# Fitting a minibinder to aromatic rings and exposed backbone

How can one small protein satisfy aromatic rings, acidic side chains and a glycine-rich loop at once? Rings call for nonpolar cover, acids need water or polar partners, and glycine offers little but backbone. This is the problem posed by a site on an SRPBCC domain-containing protein from Bacteroidota.

Target sequence: MKTRTLRQTASFTATPKEVYDLLMDSRKHGKLVGGKVTMSRKAGGKFNVFDGYCHGYNIQLVEGKKIVQAWHFAEDGWPEDHFSTCTFTFQKSATGTRLTFVQQGIPDHLVESLKGGWKQYYWEPMKLQLSRK

Starting minibinder, 78 residues: RDLNREADVEVTFIVGGERRTVRSRASAASIEAEAERLYAQGLEGVEVRVPRRAIRDYLPLPPPFRARGVEVWIESLD

All structures and binding outcomes here come from computational prediction, not measurement.

The binder meets the target mainly through its second helix, which carries Arg52, Ile55, Arg56, Leu59, Pro63 and Arg66, and its fourth strand, which carries Trp73, Ile74 and Ser76. Each variant is made from the reference, the best design so far, and compared with it. Mutations are carried forward only when predicted binding improves.

## R56T/V72H

Is R56T/V72H predicted to lose or gain affinity relative to the reference?

Result: It loses a great deal of predicted affinity. Binder Arg56 lies against target Tyr53, hydrogen-bonds to the Ala74 backbone and forms a salt bridge with Asp76, while binder Val72 only grazes target Gly34. The variant cannot be placed reliably, so the damage cannot be traced to either mutation.

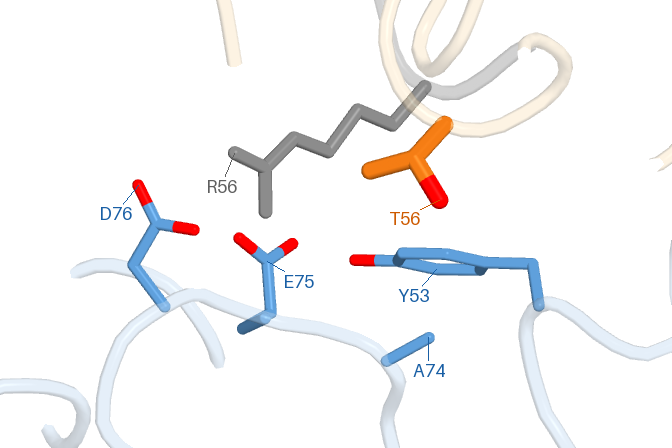
R56T, with the old side chain in gray, the new one in orange, and target Tyr53, Ala74, Glu75 and Asp76 in blue. These views use one predicted model apiece and draw its polar contacts as dashes; the text follows the consensus of the predictions, so the two can differ.

## I55Q/S76N

Does I55Q/S76N gain or lose modelled affinity for the target?

Result: Modelled affinity falls sharply. Binder Ile55 rests on target Phe50, whereas glutamine hydrogen-bonds to that residue's backbone. Binder Asn76 still hydrogen-bonds to target Asp51, but loses serine's packing and main-chain bond. Polar contacts seem a poor exchange for close packing here.

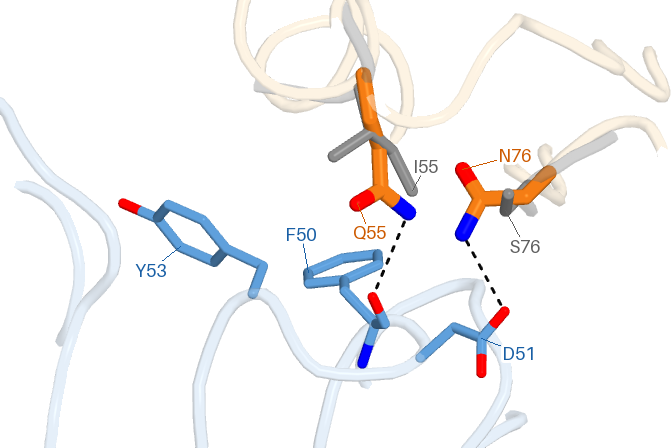
I55Q/S76N beside target Phe50, Asp51 and Tyr53.

## L59E/I74D

Does L59E/I74D weaken predicted binding?

Result: Yes, the predicted loss is large. Binder Leu59 covers target Phe50 and Tyr53, and binder Ile74 also meets that phenylalanine. No dependable arrangement emerges for the variant, plausibly because burying carboxylates against these rings strips away their water without compensation.

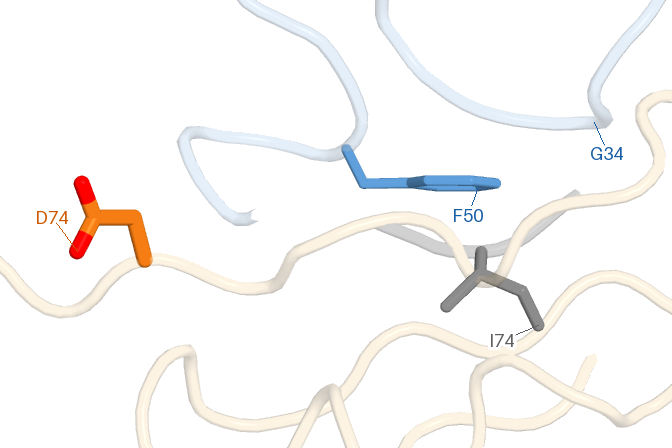
I74D overlaid on the reference pose, with target Gly34 and Phe50.

## R52P/R66H

Does R52P/R66H improve or worsen computed binding?

Result: Neither; the prediction looks neutral. Binder Pro52 gives up arginine's contacts with target Asp51. Binder Arg66 hydrogen-bonds to the backbone of target Lys31 and Leu32, and histidine keeps the Leu32 bond, while binder Pro62 gains contact with target Gly34. The binder's Arg52 appears dispensable in this setting, and the reference stays.

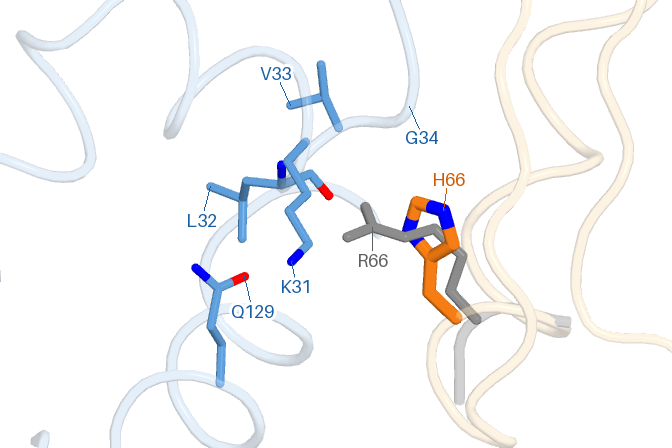
R66H near target Lys31, Leu32, Val33 and Gly34.

## R52Q/R56I

After R52Q/R56I, is the binder expected to attach better than before?

Result: No, it is expected to attach about as before. Binder Gln52 reproduces arginine's contacts with target Asp51. Binder Ile56 loses the links to target Ala74 and Asp76 but sits against Tyr53 and Glu75, suggesting that packing can stand in for the salt bridge. Neither mutation is kept.

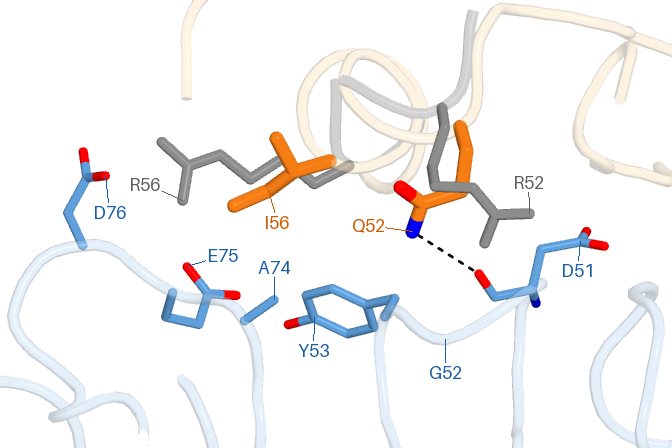
R52Q/R56I with target Asp51, Tyr53, Ala74, Glu75 and Asp76.

## R1M/L59W

Imagine a variant differing from the reference only by R1M/L59W. How does its predicted affinity compare?

Result: Predicted affinity is much lower. Binder Met1 loses arginine's hydrogen bond to target Tyr53 and salt bridge with target Glu75. Binder Trp59 keeps leucine's contacts, but its neighbour Ile55 leaves target Phe50. Crowding by the large ring, the lost polar links, or both may be responsible.

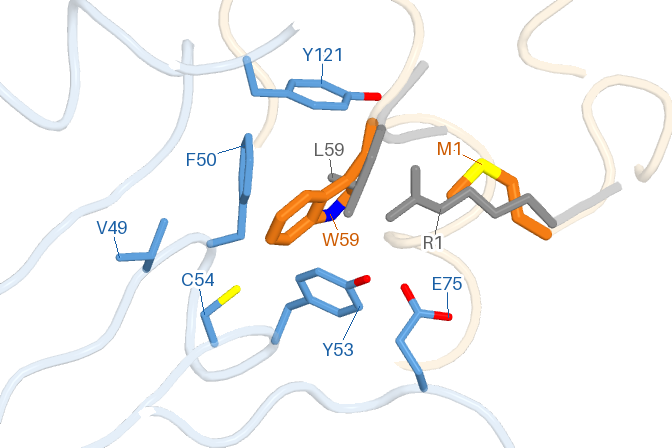
R1M/L59W with target Phe50, Tyr53, Glu75 and Tyr121.

## W73S/I74N

Relative to the reference, does W73S/I74N lose or gain computed affinity?

Result: Computed affinity drops steeply. Binder Trp73 spreads over target Gly30, Gly34, Gly35 and Lys36, while binder Ile74 pairs backbone to backbone with target Gly34 and touches Phe50. The variant has no reliable placement; smaller polar side chains probably cannot cover this surface.

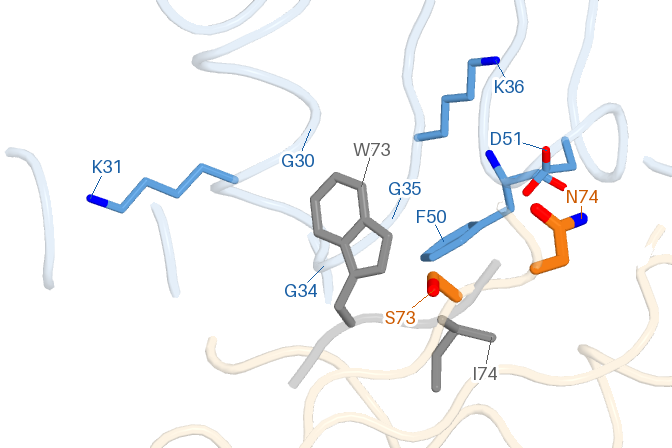
W73S/I74N overlaid on the reference pose, with target Gly30, Gly34, Gly35, Lys36 and Phe50.

## P63S/S76G

Is P63S/S76G expected to gain or lose affinity?

Result: A large loss is expected. Binder Pro63 nestles against target Gln120 and Tyr121, whereas serine hardly reaches Gln120. Binder Gly76 keeps the main-chain bond to target Asp51 but loses the packing, and binder Arg56 releases target Ala74. Shrinking these side chains seems to loosen the fit.

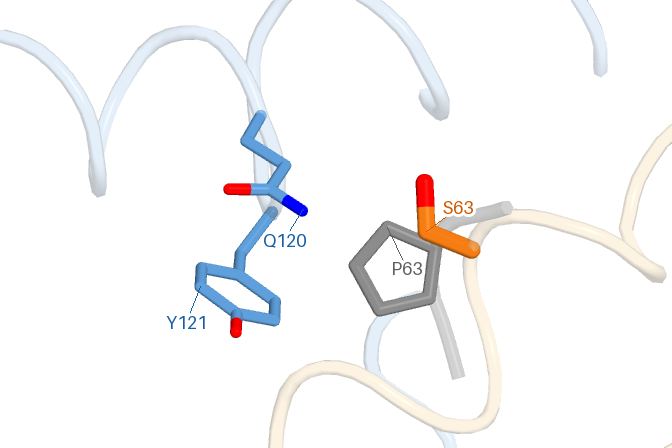
P63S beside target Gln120 and Tyr121.

## L59F/V72T

Does L59F/V72T weaken modelled binding?

Result: Yes, modelled binding is far weaker. Binder Phe59 still meets target Phe50 and Tyr53, but its backbone no longer bonds to Tyr121, and binder Ile55 loses its packing. Binder Thr72, like valine, only brushes target Gly34. A rigid ring may fit less well than leucine, though its effect is not isolated.

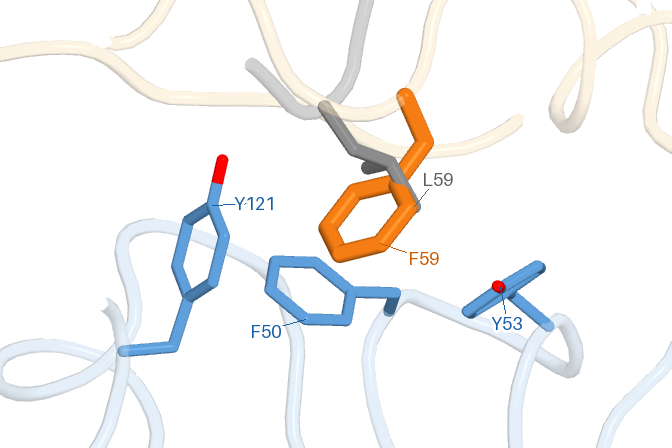
L59F among target Phe50, Tyr53 and Tyr121.

## A67W/W73Q

Is A67W/W73Q predicted to improve or worsen binding?

Result: It greatly worsens predicted binding. Binder Ala67 has no lasting target contact, whereas binder Trp73 covers the target's glycine-rich stretch. With no trustworthy structure for the variant, the cause is uncertain, but a broad, flat indole should suit exposed backbone better than glutamine does.

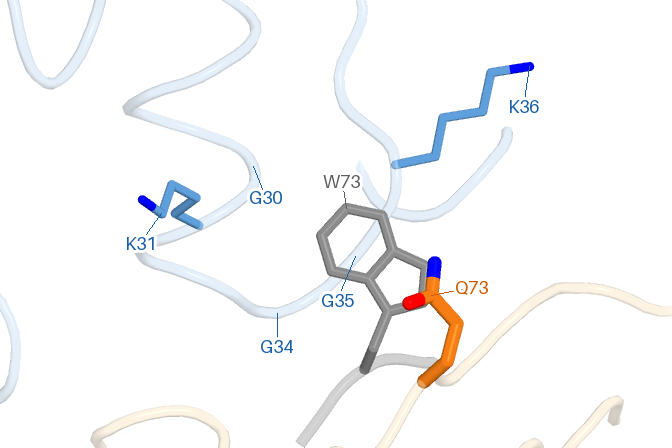
W73Q with target Gly30, Lys31, Gly34, Gly35 and Lys36.

## L59N/S76Y

With L59N/S76Y, does the modelled binder attach better?

Result: No, it is predicted to attach far less well. Binder Asn59 abandons leucine's packing and scarcely reaches target Tyr53. Binder Tyr76 adds contact with target Phe50 and Tyr53, and binder Arg52 gains a salt bridge with target Asp51. These additions apparently cannot make up for the disturbed helix packing.

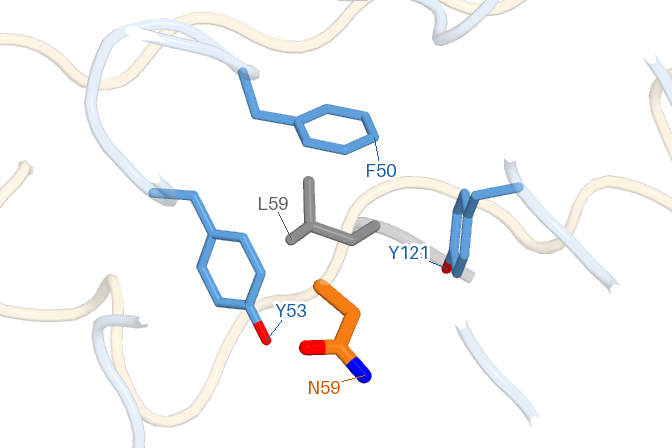
L59N with target Phe50, Tyr53 and Tyr121.

## L59T/E75R

Suppose the only changes are L59T/E75R. How does computed affinity compare?

Result: Computed affinity is far below the reference's. Binder Thr59 retains contact with target Phe50 and Tyr121 but loses Tyr53, perhaps because it is shorter than leucine. Binder Arg75, like the glutamate it replaces, only skims target Asp51, although the charge reversal could also matter.

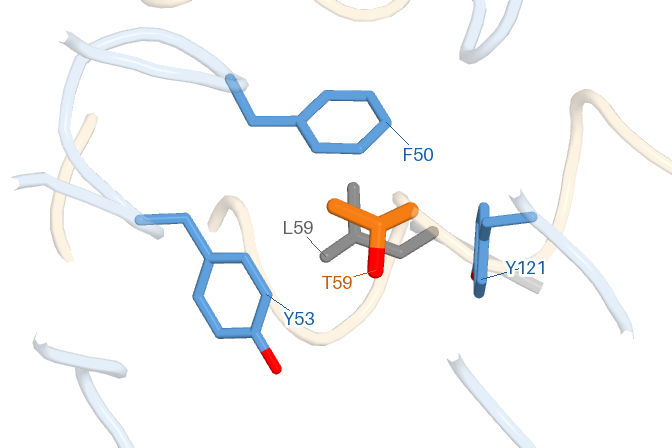
L59T near target Phe50, Tyr53 and Tyr121.

## R66P/V72A

Does R66P/V72A lose or gain predicted affinity against the reference?

Result: It suffers a large predicted loss. Binder Arg66 bonds to the backbone of target Lys31 and Leu32, while binder Val72 makes little contact. Proline cannot donate hydrogen bonds and may distort the helix, but the variant's placement is too uncertain to confirm this explanation.

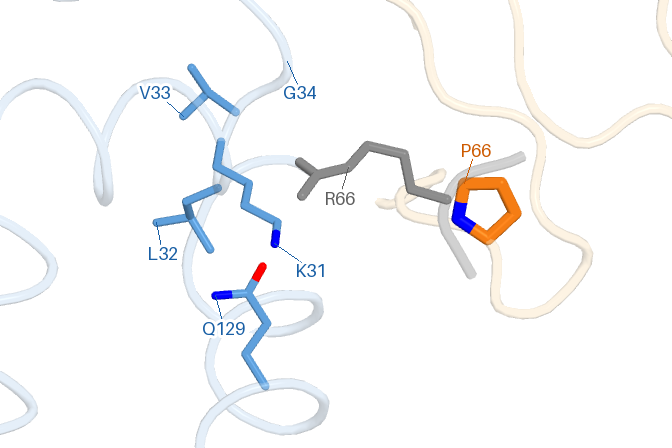
R66P overlaid on the reference pose, with target Lys31, Leu32, Val33 and Gly34.

## A40S/P62L

Does A40S/P62L gain or lose modelled affinity?

Result: It gains modelled affinity and becomes the reference. Binder Pro62 has no consistent contact, but leucine reaches target Phe50 and Tyr121, and binder Arg66 picks up target Pro125. Binder position 40, in the first helix, makes no steady contact before or after. Added nonpolar cover on the rings is the likelier cause, though both mutations are carried forward together.

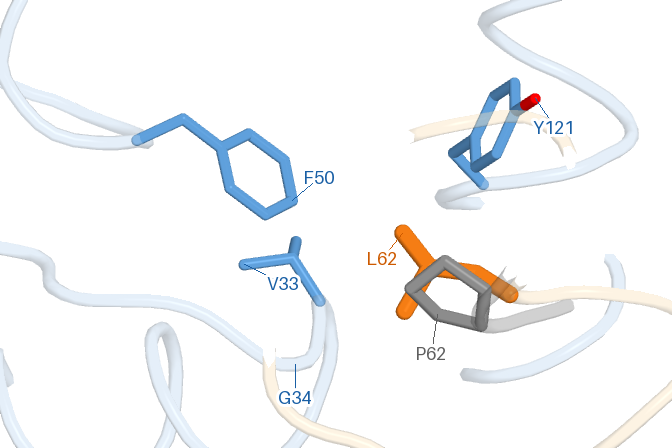
P62L with target Val33, Gly34, Phe50 and Tyr121.

## S24G/E75F

Is S24G/E75F expected to weaken binding?

Result: No, it strengthens predicted binding, and both mutations join the reference. Binder Glu75 only grazes target Asp51, whereas phenylalanine lies on target Gly35. Binder Ile55 gains contact with target Asp51, and binder Trp73 trades target Lys36 for Lys31. Covering glycine and removing a charge near another acid may both help. Binder position 24 stays off the interface, but an indirect contribution is possible.

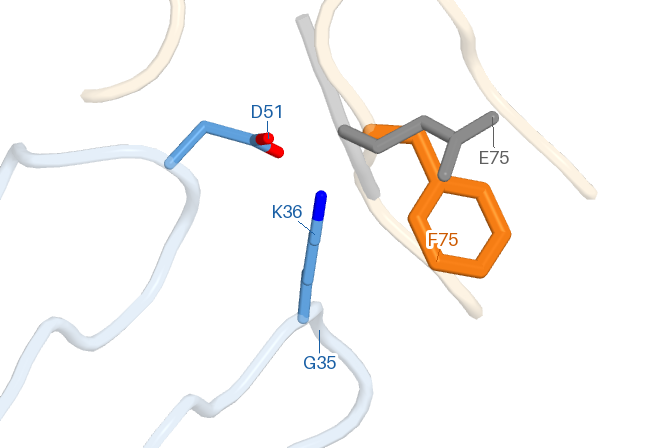
E75F beside target Gly35, Lys36 and Asp51.

## L59V/R66M

Does L59V/R66M improve or worsen computed binding?

Result: Computed binding is much worse. Binder Val59 still touches target Phe50 and Tyr121 but loses Tyr53 and the main-chain bond to Tyr121. Binder Met66 cannot make arginine's hydrogen bonds, and binder Phe75 leaves target Gly35. Shorter reach and a missing donor may both contribute.

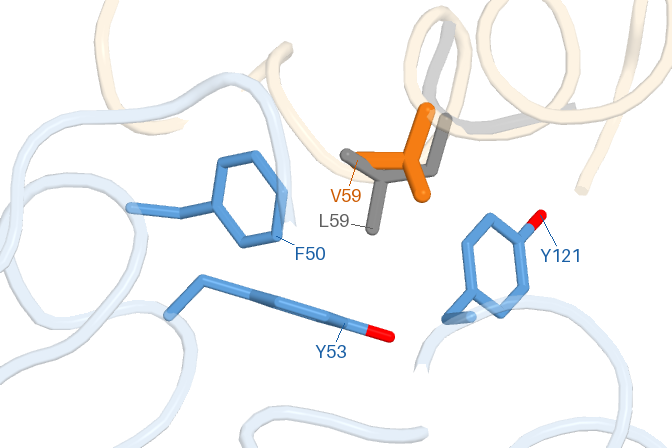
L59V among target Phe50, Tyr53 and Tyr121.

## P63L/R66I

After P63L/R66I, is the binder predicted to attach better?

Result: No, predicted attachment is far poorer. Binder Leu63 preserves proline's contacts with target Gln120 and Tyr121, but binder Ile66 loses the bonds to target Lys31 and Leu32. Binder Ile55 and Phe75 also lose packing. Since the earlier histidine variant is tolerated, a hydrogen-bond donor at binder position 66 may be what matters.

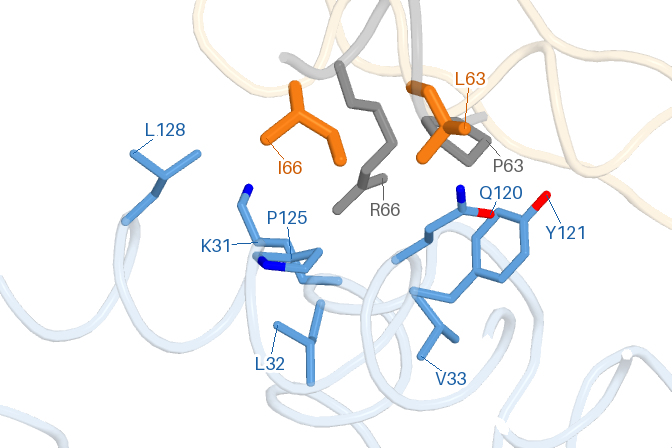
P63L/R66I with target Lys31, Leu32, Gln120, Tyr121, Pro125 and Leu128.

## R56W/L62H

Picture the reference altered only by R56W/L62H. How does its expected affinity compare?

Result: Expected affinity is much lower. Binder Trp56 rests on target Tyr53 and Ala74 but forfeits the salt bridges that arginine now makes with target Glu75 and Asp76. Binder His62 keeps leucine's partners and adds hydrogen bonds to the backbone of target Val33 and Gly34, while binder Phe75 leaves target Gly35. Lost charge pairing or burial of a polar ring may outweigh the new bonds.

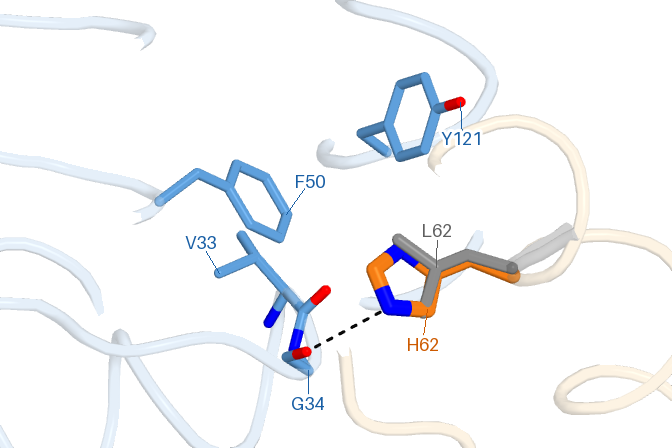
L62H with target Val33, Gly34, Phe50 and Tyr121.

## The best design

The best design carries S24G/A40S/P62L/E75F. Its predicted binding is far better than the starting design's, and its interface is modelled with confidence.

Final sequence: RDLNREADVEVTFIVGGERRTVRGRASAASIEAEAERLYSQGLEGVEVRVPRRAIRDYLPLLPPFRARGVEVWIFSLD

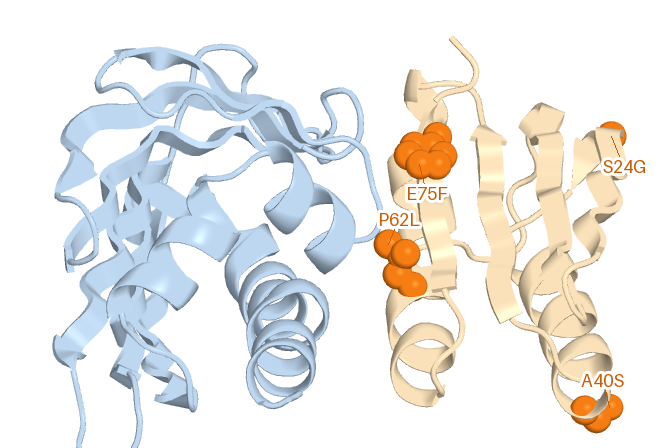
The final complex, with the target in pale blue, the binder in pale orange, and side chains that differ from the start as orange spheres.

## What this target wants from a binder

The predictions favor aliphatic cover for target Phe50, Tyr53 and Tyr121, supplied by binder Ile55, Leu59 and Leu62, with Pro63 alongside. Every variant replacing binder Leu59 fares much worse, whether the substitute is smaller, polar or aromatic. Over the target's glycine-rich stretch, they favor flat rings at binder positions 73 and 75, with binder Ile74 and Ser76 providing main-chain hydrogen bonds.

At the edges, the predictions favor a hydrogen-bond donor, arginine or histidine, at binder position 66. Binder Arg56 complements the target's acidic loop, although isoleucine is tolerated alongside R52Q, and binder position 52 looks permissive.

They disfavor polar replacements in the nonpolar patch, removal of binder Trp73, and changes at binder Ser76 or Val72, though target contacts do not explain the valine's apparent importance. Because the mutations come in pairs, each single-position preference remains an inference.